Target: HPt domain-containing protein from Bacillota

Target sequence: MLEVFYRKVGGDYSNVLYRLENDETILLFLEKFLREDSYQNFLMKYAAHEEKEAYRCIHTLKGVSLNLGFGDLSRISEEIVNEFRAGFPELTVDQFAVLERRYNTVIEGIREVLQKSY

Starting binder sequence: ELWRLLARAMRRLARLFYKAIKSGGDSESLEELEEAYEEFMEAFEELVEESEDSDDDDYDEVDDYAFLIIFAYDIIKELKEKRRRRRRRRRRR

Here is the predicted structure of the unmutated complex.
């Protein structure tokens, strides 16, 4: 059930439904997110100190999260985006842990939803 | 006004995604989907042009919508690929 999923990711199912009209479209976009690589690319580019690319990756992750209704993931992503405005930020271990946990919650939730819909 | 136009285009696109799913990706539904995608792209492009004239943080959402465009394009491409495979198999016999 998408309602349960959206509660787990800190989102608003009604808002997402209004934007994407129907569950079938929502599920298509959620399935596509499983193949989205902005999170993994952000980790790589940040570790390599590639500022512009790391910023692009986390900014993409924030935008995707916001529009697909992953509210918790969107908020930590936006926090990190804002820190890049002052140059290459020294992100904390806690920020990375929060980002990872919220991302994994989304991924695991999507897989659960798609398994039940197949 | 531009935000409203973009939101309307996205909702129309979403309705046509539903139609394509239910029809199994027939050619009529995919043509309508491609037309709706073009309207969405046009509305988005106008918003991008307006955002380039503004330093308002409200236009950070323009980049957020760019990803929906990429997602929609990829999904449409996958639906067309599935139709092409079905048509090839039918033509072979």

All complexes described here are computer models, so every binding outcome is a prediction rather than a measurement.

## Round 1

Q: How does the binder fare with I21→V + F67→L?

A: It scores below the starting design. Binder I21 (helix 1) lay against target E24, and F67 (helix 3) against target T60. Both side chains shrink, but the mutant cannot be placed reliably, and neither mutation can be singled out.

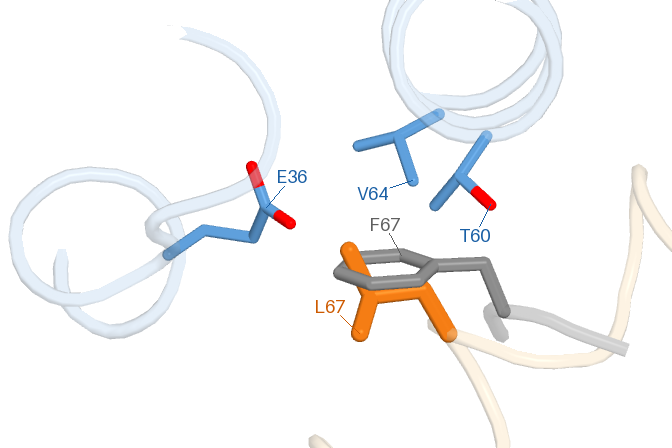
F67→L near target E36, T60 and V64, with the old side chain gray, the new one orange and target residues blue. Throughout, dashed lines are the polar contacts of just the one model drawn; the text counts only contacts that most of the models share.

## Round 2

Q: What if I21→V + K22→E is tried instead?

A: This pair is predicted to be deleterious. Besides shortening the residue next to target E24, it reverses the charge of binder K22, which had no stable target contact. The binding pose is uncertain, leaving the cause open.

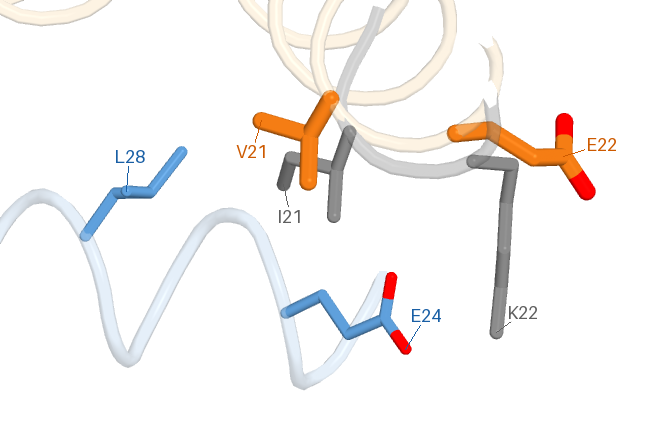
I21→V + K22→E, with target E24 and L28.

## Round 3

Q: What does A72→G do in helix 3?

A: It is expected to hurt. Binder A72 only grazed target F29, and the mutant has no dependable pose. Glycine's flexibility may weaken the helix.

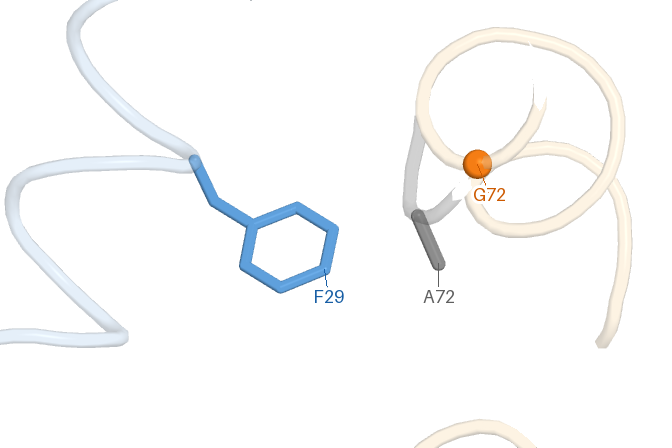
A72→G beside target F29.

## Round 4

Q: How does F67→P + E78→D compare, both in helix 3?

A: It scores above the starting design and becomes the best design so far. Binder position 67 trades target T60 for G63 and V64, where a compact ring may fit well. D78 keeps the salt bridge to target K32 and adds one to R35. Elsewhere, binder D64 gains a hydrogen bond to the backbone of target N67. Either mutation could be responsible.

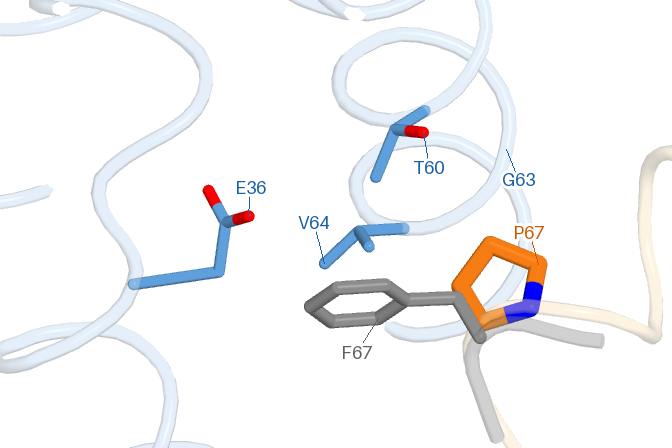
F67→P among target E36, T60, G63 and V64.

## Round 5

Q: Does D74→E in helix 3 matter?

A: It is predicted to be neutral and is not kept. Either acid rests against target K32, suggesting that length matters little here. Binder D78 loses its bridge to target R35 at no evident cost.

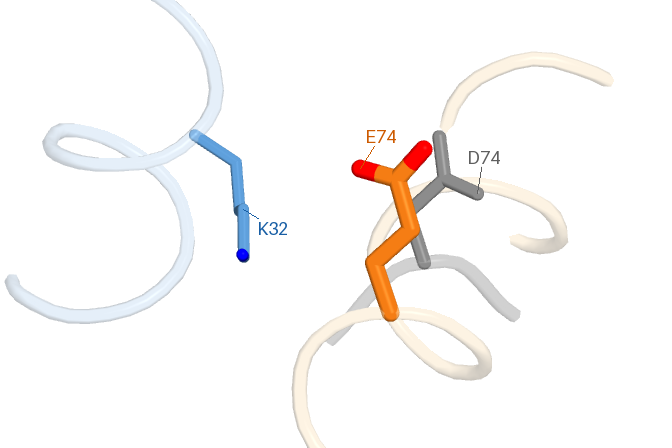
D74→E beside target K32.

## Round 6

Q: What comes of R15→Y + D63→H?

A: The result is inferior by the score. In binder helix 1, uncharged Y15 gives up the salt bridge to target E21 and only brushes E21 and N22. In helix 3, H63 loses the aspartate's contact with target H59. Either loss may contribute.

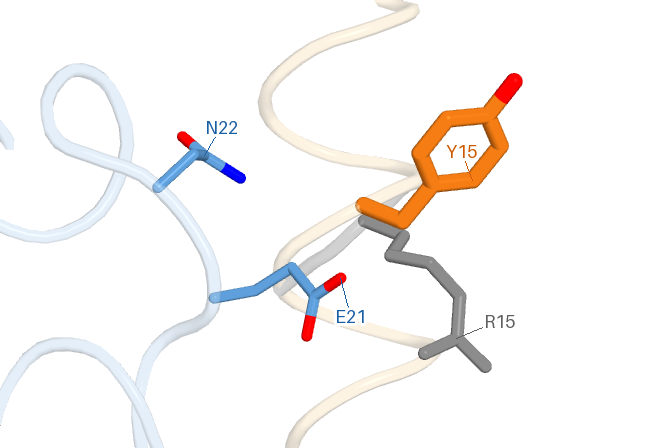
R15→Y near target E21 and N22.

## Round 7

Q: What is the effect of M10→L in helix 1?

A: It is predicted to be beneficial and is carried forward. Methionine touched target L20, while leucine reaches R19 as well. Its branched, nonpolar side chain probably fits this patch better, even though binder R11 loses a hydrogen bond to target Y18 and D78 its bridge to target R35.

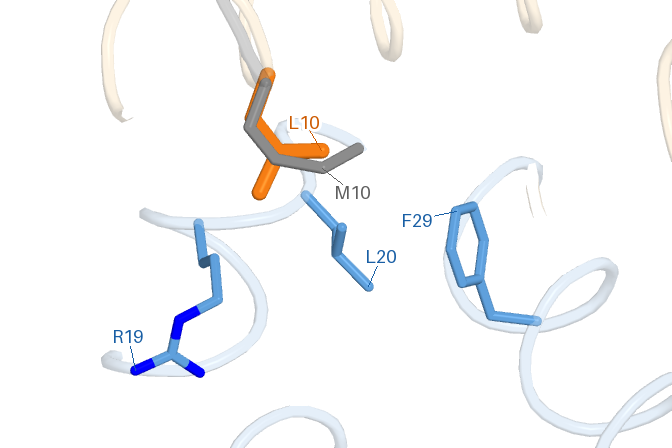
M10→L with target R19, L20 and F29.

## Round 8

Q: And L10→E at the same position?

A: It scores far below the best design so far, and its placement becomes uncertain. Although target R19 is positively charged, an acid suits this spot poorly, presumably because it replaces hydrophobic contact with target L20.

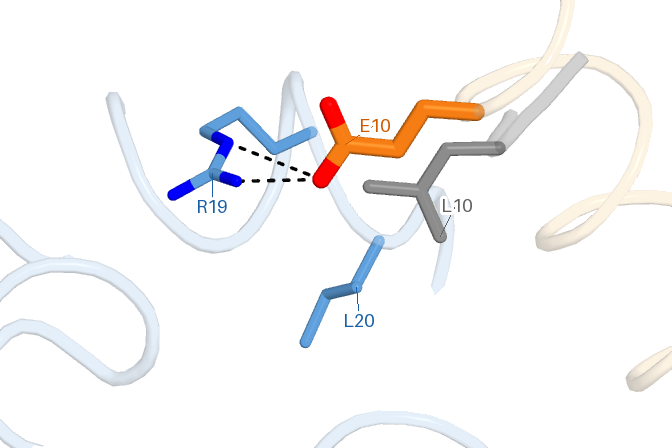
L10→E near target R19 and L20.

## Round 9

Q: How does A72→V turn out?

A: It is expected to hurt badly. Valine still only grazes target F29, and binder F71 loses contact with target L68. Since glycine also fared poorly, alanine may offer the right combination of small size and helix preference.

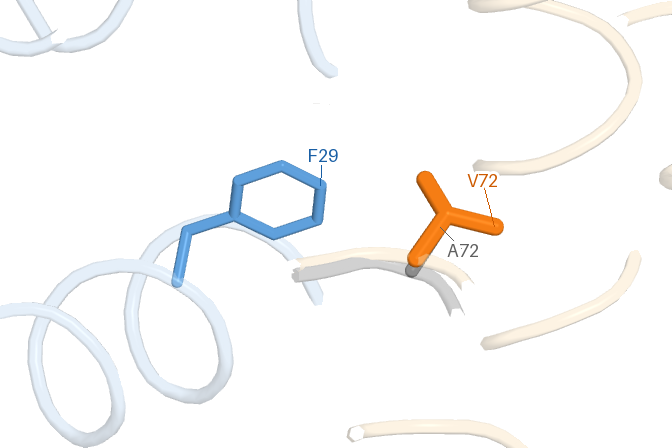
A72→V beside target F29.

## Round 10

Q: What follows from F17→M + P67→G?

A: The pair is predicted to be strongly deleterious. Binder F17 in helix 1 covered target T25, L28 and F29, but methionine retains only F29. Glycine keeps little of proline's contact with target V64. Thinner nonpolar packing on both helices is a plausible cause.

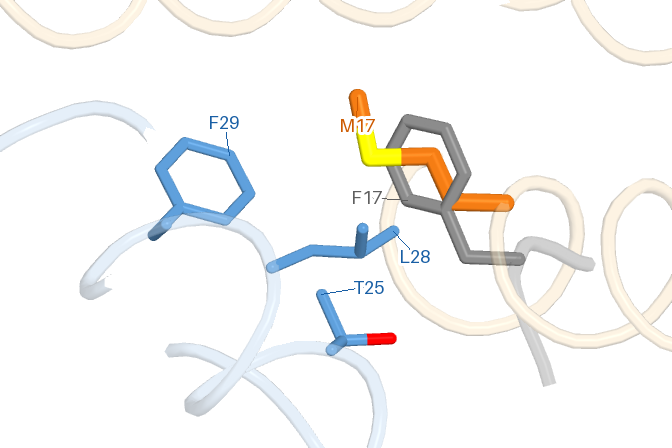
F17→M with target T25, L28 and F29.

## Round 11

Q: Does E52→K in helix 2 change anything?

A: It scores above the best design so far and is adopted. Neither residue has a lasting contact with the target, so contacts do not explain the gain. Lysine might ease repulsion within this acidic stretch of the binder.

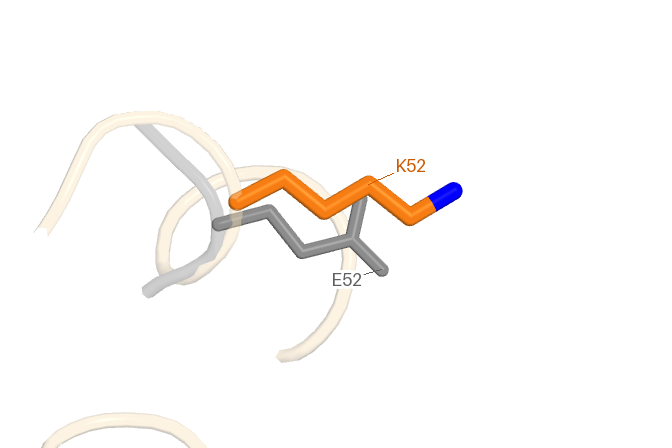
E52→K, with no target residue close enough to draw.

## Round 12

Q: Where does D60→Y + Y65→L in helix 3 leave the design?

A: It is far inferior by the score. Binder D60 formed a hydrogen bond with target H59 and a salt bridge with R85, whereas tyrosine merely skims R85. L65 retains little of the contact Y65 made with target N67. Both losses may count.

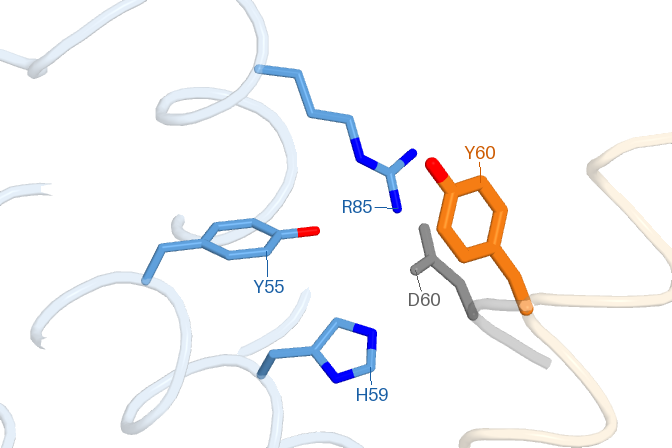
D60→Y near target Y55, H59 and R85.

## Round 13

Q: What happens with binder Y18→R + D64→N?

A: The pair is expected to help and is kept. In helix 1, R18 preserves contact with target N22 and E24 and adds a salt bridge to E24. In helix 3, N64 replaces a salt bridge to target K62 with a hydrogen bond, while still engaging G63 and the N67 backbone. The new charge pair is an appealing explanation, but neither mutation is tested alone.

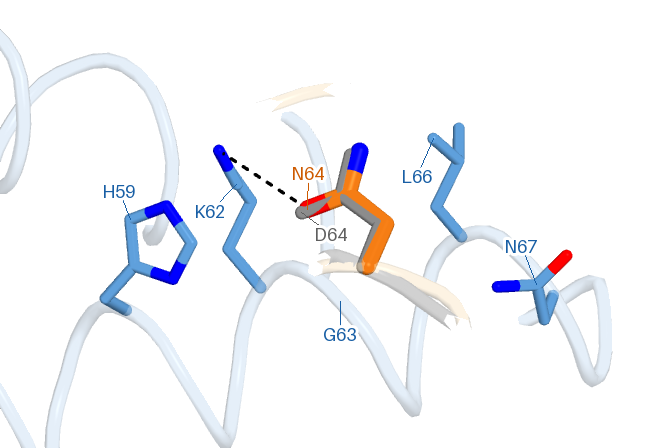
D64→N among target H59, K62, G63, L66 and N67.

## Round 14

Q: What about A7→I in helix 1?

A: It scores level with the best design so far, so alanine stays. Isoleucine reaches target Y18, which alanine did not steadily touch, but this added contact brings no predicted benefit.

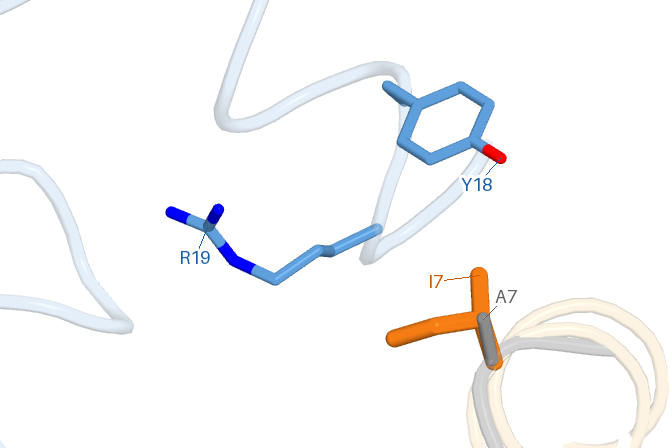
A7→I near target Y18 and R19.

## Round 15

Q: How is P67→I + F71→I received?

A: It is predicted to be highly deleterious. Binder I67 keeps target V64 and adds G63. F71, also in helix 3, spanned target K32, F33, E36 and V64, while I71 reaches only F29 and K32. Binder D60 also lets go of target H59. Losing the broad aromatic ring may be costly, though its effect is not isolated.

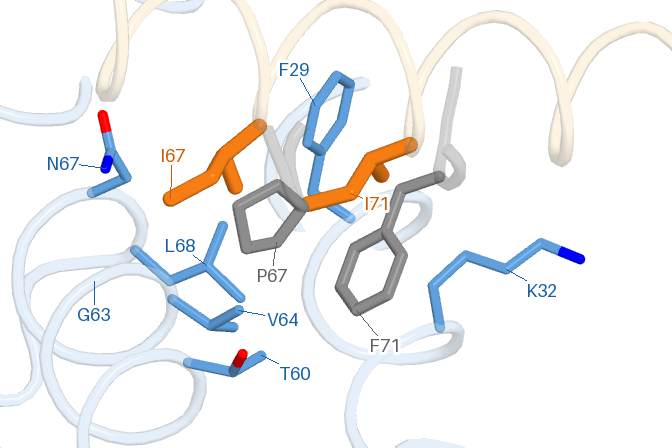
F71→I + P67→I, with target residues including F29, K32, G63 and V64.

## Round 16

Q: What does Y65→A do by itself?

A: It scores far below the best design so far. Alanine hardly reaches target N67, and binder N64 loses its hydrogen bond to target K62. With leucine also part of a poor variant, the large ring seems to support this part of the interface.

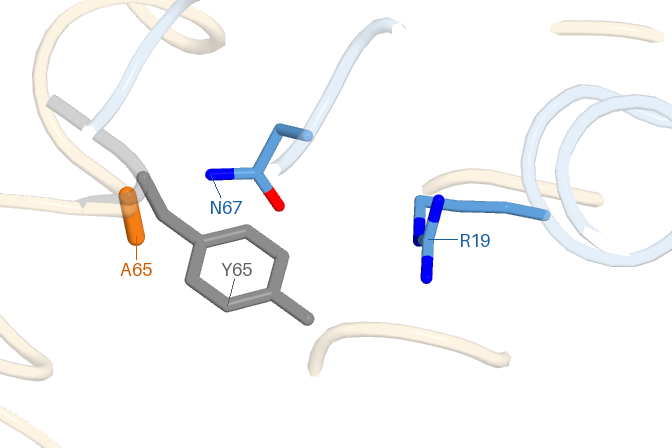
Y65→A near target R19 and N67.

## Round 17

Q: What is the outcome of R15→M + F17→L?

A: It is predicted to be neutral and is not retained. Binder M15 still lies against target E21, without a salt bridge. L17 only brushes target T25 and F29, where phenylalanine sat against L28 and F29. Neither that bridge nor the ring appears essential, so their loss may not explain rounds 6 and 10.

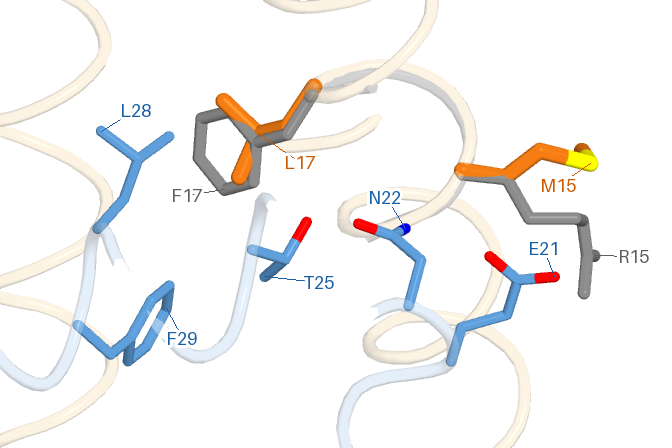
F17→L + R15→M with target E21, N22, T25, L28 and F29.

## Round 18

Q: How does I21→V fare alone?

A: It is expected to neither help nor hurt, and isoleucine stays. Valine loosens the contact with target L28 at no apparent cost. This points toward the partner mutations in rounds 1 and 2, although the binder has changed since then.

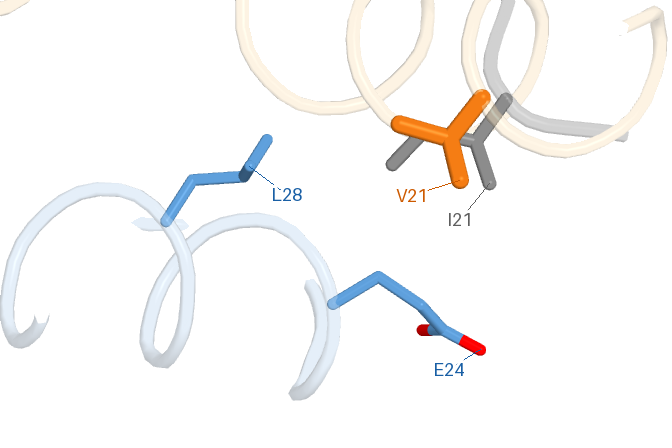
I21→V near target E24 and L28.

## The overall best design

The design from round 13 scores far above the start and has a confidently modeled interface. It carries M10→L + Y18→R + E52→K + D64→N + F67→P + E78→D.

Final binder sequence: ELWRLLARALRRLARLFRKAIKSGGDSESLEELEEAYEEFMEAFEELVEESKDSDDDDYDEVDNYAPLIIFAYDIIKDLKEKRRRRRRRRRRR

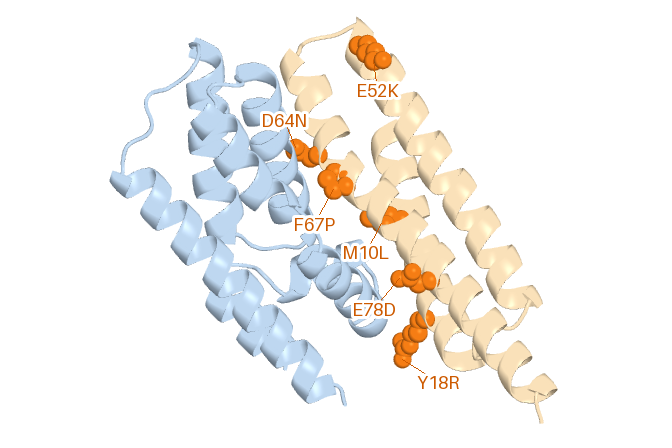
The final complex, with the target pale blue, the binder pale orange and mutated side chains as orange spheres.

## What this target wants

The predictions favor nonpolar contact from binder helices 1 and 3. Leucine at binder position 10 suits target R19 and L20, while binder F17, L68 and I75 gather around target F29. The best design also has compact P67 against target V64, aromatic F71 by target F33, and Y65 against target N67.

Around these, the models favor complementary polar groups: binder R11 and R18 for target E21 and E24, D60 for target H59 and R85, N64 for target K62, and D78 for target K32. Lysine is preferred at binder position 52, away from the interface. Positions 7, 15, 17, 21 and 74 tolerate some substitution.

The clearest changes to avoid are an acid at binder position 10, alanine at 65, and glycine or valine at 72. Replacing D60 or F71, or putting glycine at 67, also looks risky, though that evidence comes only from paired mutations.